Engineer: This site on a MerR family transcriptional regulator from Actinomycetes mixes charged, polar and aromatic side chains on a helical surface. How does a binder compensate for the water it strips from them?

The target sequence is: MPSATLNSDIDVRVKGEGGRVRIGEVARLSGLSVRQVRYYTDTGLLAADRLPNGYRDYAAGSAGRARRIHALFAVGLRLSDVRRLTPCIARDSTAMCPSARRALERQVEDLQRRIDRLKEAQEVILDRLEAR

The starting nanobody is: QVQLVESGGGLVQSGDSLRLSCTASGRTSEIYEIGWYRQAPGKRRELVADITNTGITYYADSVKGRFTISRDNTKDTVYLQMNSLKPEDTAVYYCNAMLQGGVIQYWGKGTQVTVSS

In silico complex, binder last:
Amino acid sequence: MPSATLNSDIDVRVKGEGGRVRIGEVARLSGLSVRQVRYYTDTGLLAADRLPNGYRDYAAGSAGRARRIHALFAVGLRLSDVRRLTPCIARDSTAMCPSARRALERQVEDLQRRIDRLKEAQEVILDRLEAR
Amino acid sequence: QVQLVESGGGLVQSGDSLRLSCTASGRTSEIYEIGWYRQAPGKRRELVADITNTGITYYADSVKGRFTISRDNTKDTVYLQMNSLKPEDTAVYYCNAMLQGGVIQYWGKGTQVTVSS
């Protein structure tokens, strides 16, 4: 009874059980802290099943999703922005979806405006220091 | 910007209790979670307990049943009640605040807890 019996039972998602991991392993594989992974879970960005003993059980690929979520926050997107990208984040693909690309492009523009304002402020101060 | 000030550390005997306080000030509305870490000499800093802005708590296995984290919403203050202290609980205890998004964190300067046998 080699792979054939497992193929159909595995299809019935015996079924997701082979890829399930605990929060500590998600954190280890993603390079994030348990606190960060728990935050993503509690805010609904990262899916998990709650086991009868109260622990969380994560699908295979959850570490990759957690890293993608973290990267969006690290560049300054807000929780509301990241929530809108959840379907895009859930994919196990390296390709950037169009909605994520648009959100990042807007963030770049906003960051550039802030840089320009900070540079203007810096120049004003430097001019005053030189005039003395 | 968030400032964290710890208090309540000291020297106690094995079996004693201590209560640590961490008061947050500044722009505290974005804080998602406040927690306590500790670092013993020669060891890495480790998470002891934390509490979310909705009151959900976490404890390291080494302190479950002995330590209790709680918060006073009116003062932006989080407490760590430490009962049945053991010499292995000796460490500098640091308060940490993690903001929404899970990226930005702030640290207190720490308070020493020493448990003699």

Analyst: That depends on the partner each group finds. All structures and binding effects here are computed predictions, not laboratory measurements. Numbering is sequential along each chain, with no antibody scheme.

Initially, binder Glu33 and Asp50 form salt bridges with target Arg35 and Arg38, while binder Tyr37, Leu47, Asn96 and Met98 surround that same Arg35. The CDR3 loop also reaches target Gln36, Tyr39, Phe73 and Ala74. Each step alters the baseline, the best design so far.

Engineer: What is the net effect of Y58L in CDR2?

Analyst: A predicted loss in binding. Binder Tyr58 rests against target Arg38, whereas the leucine variant has no reliable pose. A flat ring may suit arginine's planar end better than a branched chain.

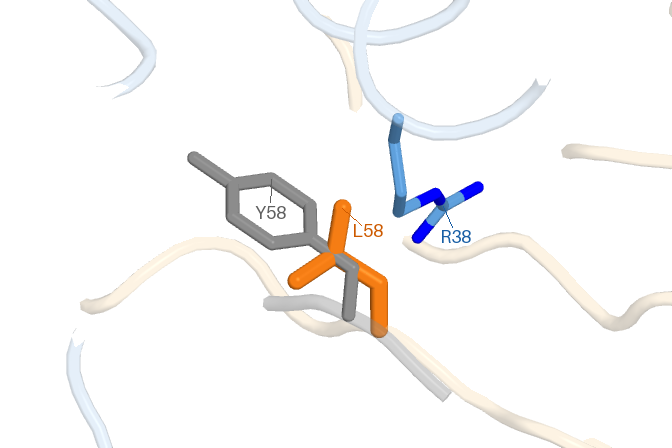
Y58L beside target Arg38, with the old side chain gray, the new one orange and the target blue. In every panel, a dashed line is a polar contact in that particular model; the discussion ignores those that don't recur across predictions.

Engineer: Does binding rise with D50E and G102N?

Analyst: No, it is predicted to fall. Binder Asp50 pairs with target Arg35 and Arg38, and binder Gly102 makes a backbone hydrogen bond to target Gln36. Both substitutions add bulk, but the variant's placement is uncertain and neither can be singled out.

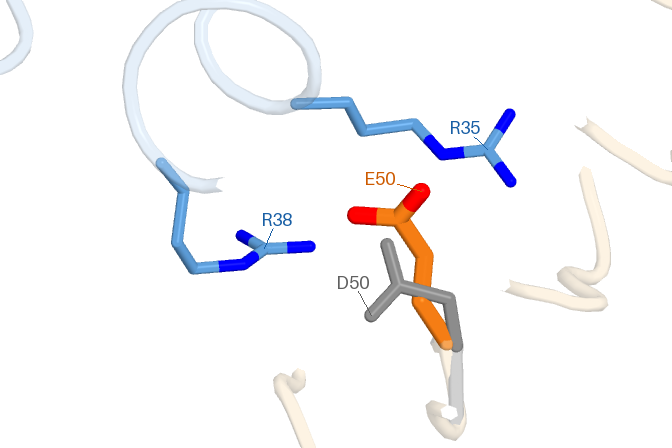
D50E overlaid on the earlier pose, with target Arg35 and Arg38.

Engineer: Should I56G with Q100L increase affinity?

Analyst: No, a decrease is expected. Binder Ile56 has no stable contact, but Gln100 hydrogen-bonds to target Tyr39, which leucine's side chain cannot do. The new contacts are unresolved.

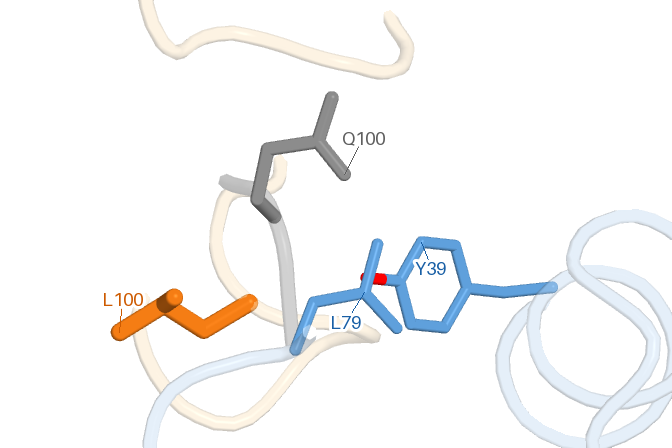
Q100L overlaid on the earlier pose, with target Tyr39 and Leu79.

Engineer: How does M98Q with G102L compare with the baseline?

Analyst: Binding is likely impaired. Binder Met98, which lies against target Arg35, turns polar, while the glycine beside target Gln36 turns bulky. Either could disturb CDR3, and no dependable pose emerges.

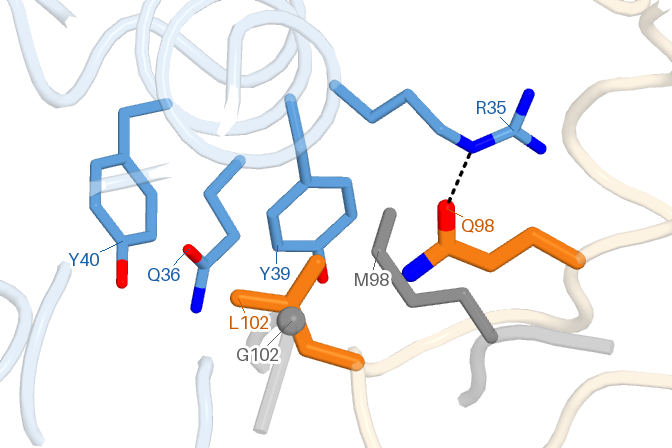
M98Q and G102L with target Arg35, Gln36, Tyr39 and Tyr40.

Engineer: What is the net effect of G101R?

Analyst: A loss in modelled binding. Binder Gly101 makes a backbone hydrogen bond to target Tyr39. The variant cannot be placed with confidence; perhaps this close approach needs glycine's small size and flexibility.

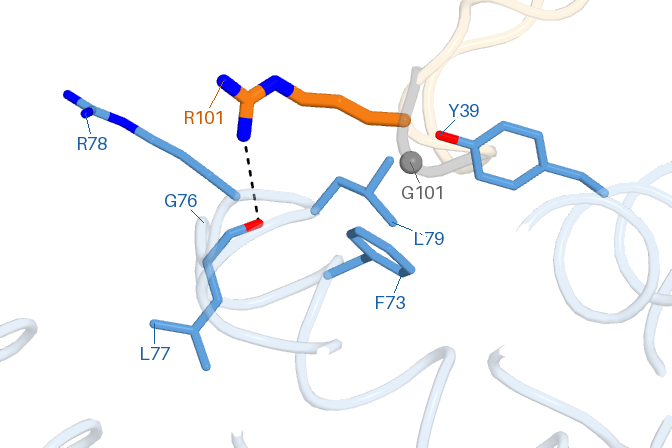
G101R with target residues including Tyr39, Phe73 and Arg78.

Engineer: Does binding rise with Q100L alone?

Analyst: No, it falls in the prediction, again without a settled pose. This substitution is therefore harmful even without I56G, plausibly because it removes the amide that bonds to target Tyr39. The starting design is still the baseline.

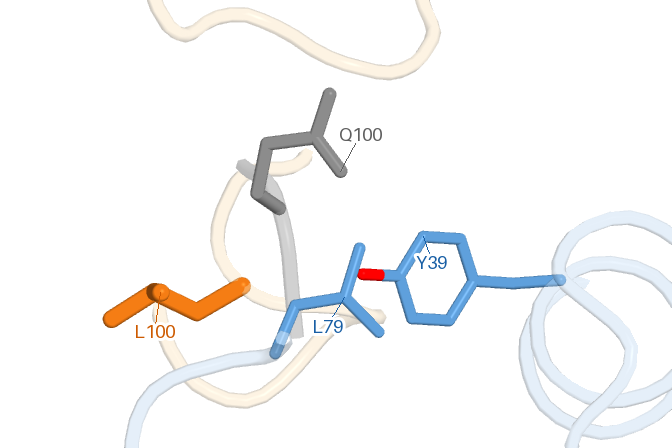
Q100L superimposed on the earlier pose, near target Tyr39 and Leu79.

Engineer: Is Y58H expected to increase affinity?

Analyst: Yes, an increase is expected, and it joins the baseline. Binder His58 keeps the packing against target Arg38 and adds a hydrogen bond to it. Considering leucine too, this position seems to favor a flat ring with a well-placed polar atom.

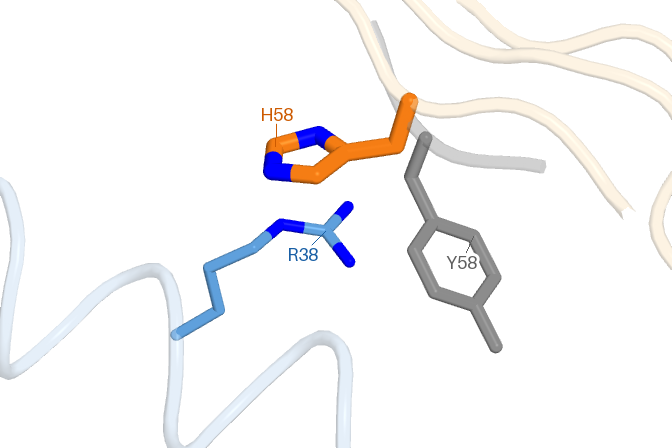
Y58H beside target Arg38.

Engineer: What is the outlook for M98D with Q100F?

Analyst: Binding is likely much impaired. In this baseline, binder Met98 touches target Arg35 and Tyr39, and binder Gln100 bonds to that tyrosine. The pair gives up both a flexible nonpolar chain and an amide, and no credible pose shows which matters more.

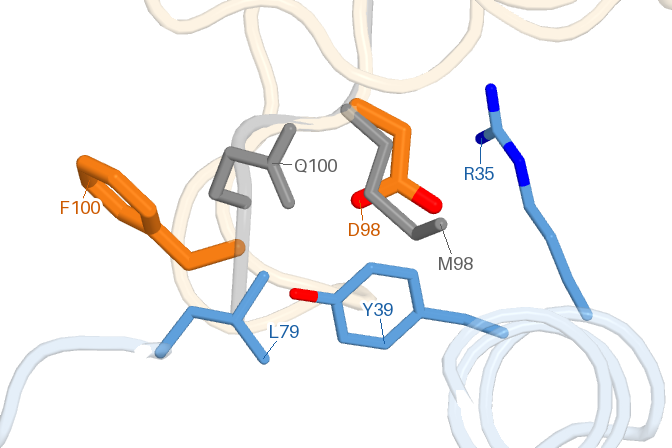
M98D and Q100F overlaid on the earlier pose, with target Arg35, Tyr39 and Leu79.

Engineer: What do I56R and Q105F do on balance?

Analyst: They give a predicted gain, and both carry forward. Binder Gln105 only grazes target Arg35, whereas Phe105 packs against it and target Gln36. Binder Tyr37 also gains packing on target Arg35. The binder's new Arg56, replacing an unengaged isoleucine, sits near the target's own Arg56, a potential repulsion. Added packing may outweigh that, but neither substitution is isolated.

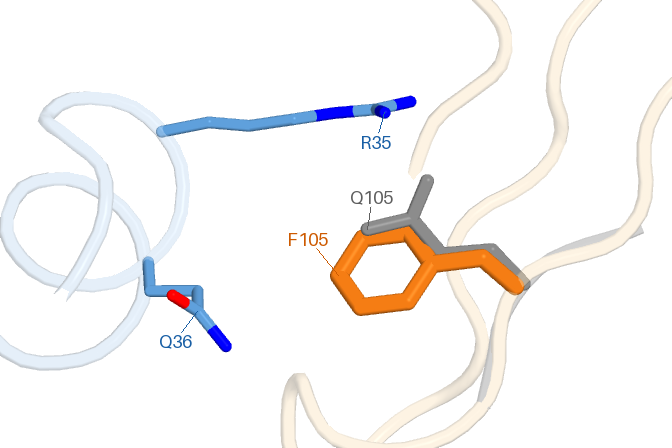
Q105F with target Arg35 and Gln36.

Engineer: Does binding rise after Y32F in CDR1?

Analyst: No, computed binding falls. Binder Phe32 keeps tyrosine's contact with target Tyr39 and adds target Thr43, but binder Gln100 loses its hydrogen bond to Tyr39. The hydroxyl may help organize this polar edge.

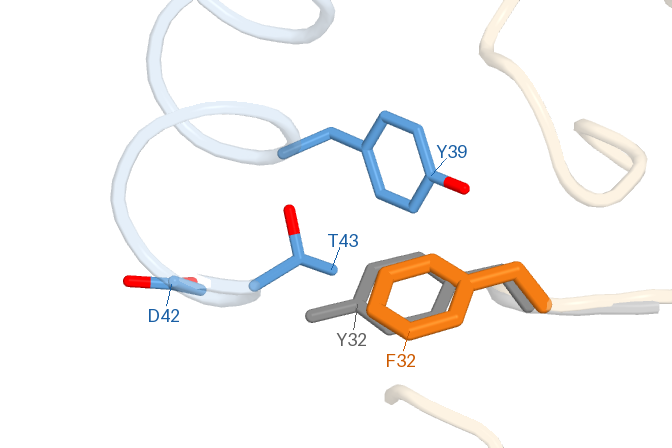
Y32F with target Tyr39, Asp42 and Thr43.

Engineer: Should D50Q with G101M increase affinity?

Analyst: No, a large decrease is expected. Binder Asp50 loses the charge that pairs with target Arg38, and methionine adds bulk where binder Gly101 makes backbone bonds to target Tyr39 and Tyr40. Without a trustworthy pose, both remain suspects.

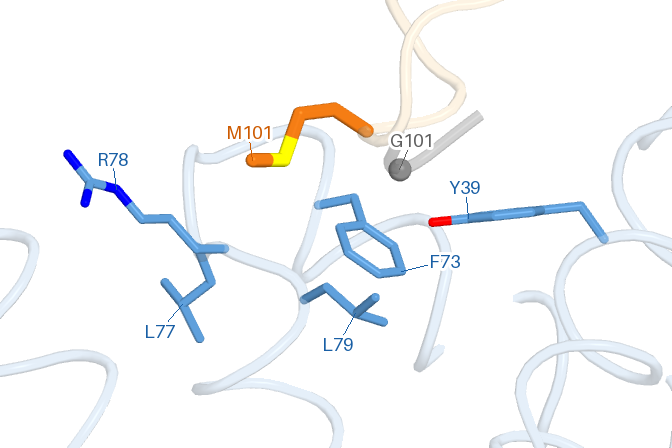
G101M overlaid on the earlier pose, with target residues including Tyr39, Phe73 and Leu77.

Engineer: How does M98D with V103F fare?

Analyst: Binding is likely far weaker, with no clear docking. Aspartate may sacrifice methionine's packing on target Arg35 and Tyr39, and phenylalanine may crowd target Phe73 and Ala74, where binder Val103 fits. Both steps containing M98D fare very poorly, though each carries a second substitution.

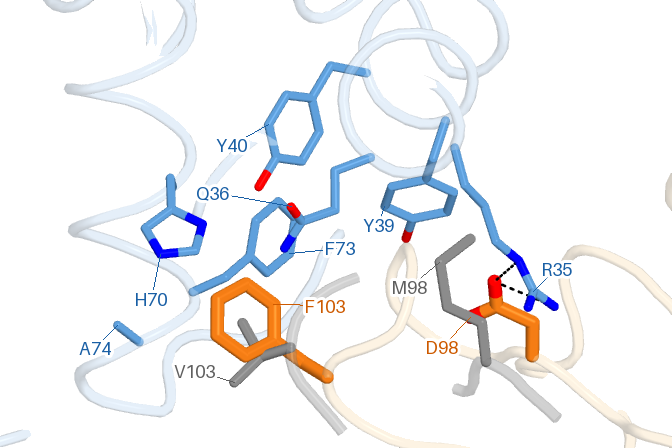
M98D and V103F with target residues including Arg35, Tyr39, Phe73 and Ala74.

Engineer: What is the net effect of N96Y?

Analyst: A large predicted loss. Binder Asn96 hydrogen-bonds to target Arg35 amid several other binder side chains. The variant finds no convincing pose, suggesting little room for a large ring there.

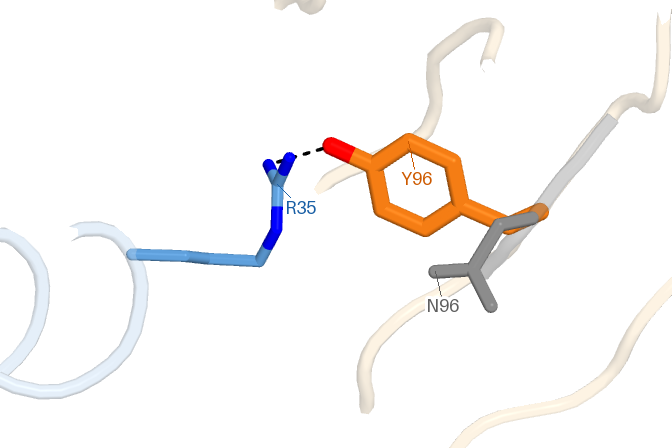
N96Y beside target Arg35.

Engineer: Does binding rise with D50G and R56K?

Analyst: No, it is predicted to drop. Binder Lys56 gains a salt bridge to target Asp42, though it stays near the like charge of target Arg56. Binder Gly50 loses the bridge to target Arg38, and the new pairing apparently fails to compensate.

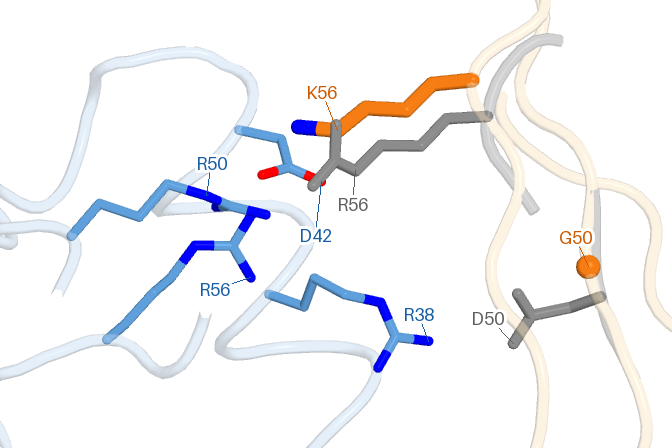
D50G and R56K with target Arg38, Asp42, Arg50 and Arg56.

Engineer: Is E33H with G35S expected to increase affinity?

Analyst: No, a steep decrease is expected. Histidine removes the negative charge binder Glu33 offers target Arg35 and Arg38, while serine enlarges binder Gly35, which just brushes target Arg35. Lost charge pairing is plausible, but the pose is uncertain and the effects inseparable.

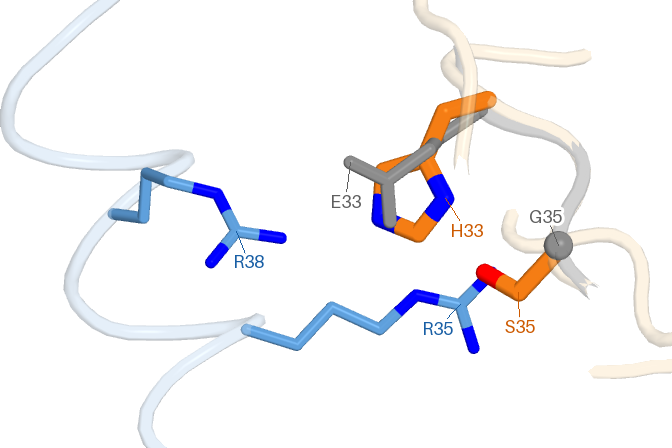
E33H and G35S overlaid on the earlier pose, with target Arg35 and Arg38.

Engineer: What is the outlook for E33D with F105D?

Analyst: Binding is likely improved, and both enter the baseline. Binder Asp33 keeps only the salt bridge to target Arg35, and Asp105 gives up phenylalanine's packing without finding a steady partner.

Elsewhere, binder Tyr32 gains a hydrogen bond to target Asp42, and binder Leu47 and Asp50 settle against target Arg35 as binder Tyr37 loses that packing. Target Tyr39 loses its contact with binder Met98 and its bond to binder Gln100. These trades do not clearly explain the gain, though extra negative charge may suit an arginine-rich site.

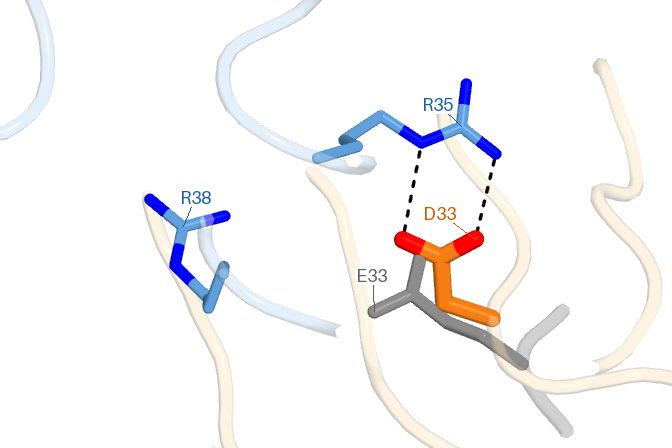
E33D with target Arg35 and Arg38.

Engineer: What is the net effect of D50N?

Analyst: A large loss in predicted binding. Binder Asn50 loses the salt bridge to target Arg38 and scarcely reaches target Arg35. The pose shifts: binder Leu47 loses its packing on that Arg35 and Asn96 its backbone bond, although binder Asp105 now pairs with it and Met98 regains target Tyr39. Since asparagine is about aspartate's size, charge is probably what matters.

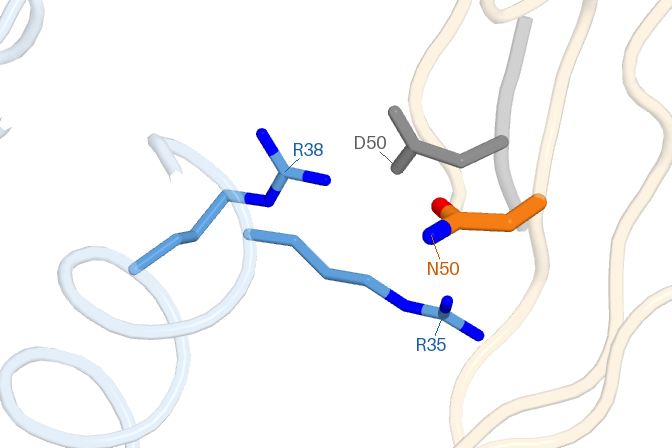
D50N with target Arg35 and Arg38.

Engineer: Which design is best overall?

Analyst: The one carrying E33D, I56R, Y58H and Q105D. Its predicted binding is far better than the starting design's, with moderate confidence in the interface. In this final model, binder Arg56 forms a salt bridge with target Asp42.

Its sequence is: QVQLVESGGGLVQSGDSLRLSCTASGRTSEIYDIGWYRQAPGKRRELVADITNTGRTHYADSVKGRFTISRDNTKDTVYLQMNSLKPEDTAVYYCNAMLQGGVIDYWGKGTQVTVSS

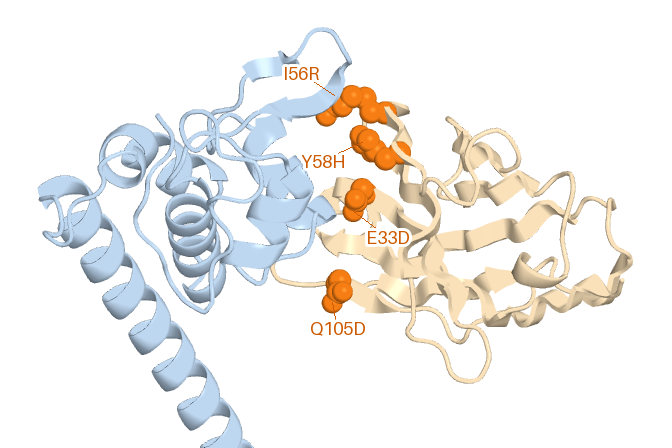
The final complex, with the target pale blue, the binder pale orange and side chains that differ from the start as orange spheres.

Engineer: What does this target want from a binder?

Analyst: The predictions favor short acids at binder positions 33 and 50, facing target Arg35 and Arg38 respectively, with binder His58 also engaging Arg38. Around target Arg35, they favor hydrogen bonds from binder Tyr37 and Asn96 and nonpolar packing from Leu47 and Met98. Binder Tyr32 and Gln100 supply polar side chains beside target Tyr39, binder Gly101 and Gly102 make backbone bonds, and compact Val103 meets target Phe73 and Ala74. Support for binder Asp33, Arg56 and Asp105 comes only from paired substitutions.

In the binder, the predictions argue against neutralizing Asp50, putting bulk at 96 or 101, placing leucine at 58 or 100, and removing the Tyr32 hydroxyl. Less directly, they discourage losing the acid at 33, making 98 polar, or enlarging 102 or 103.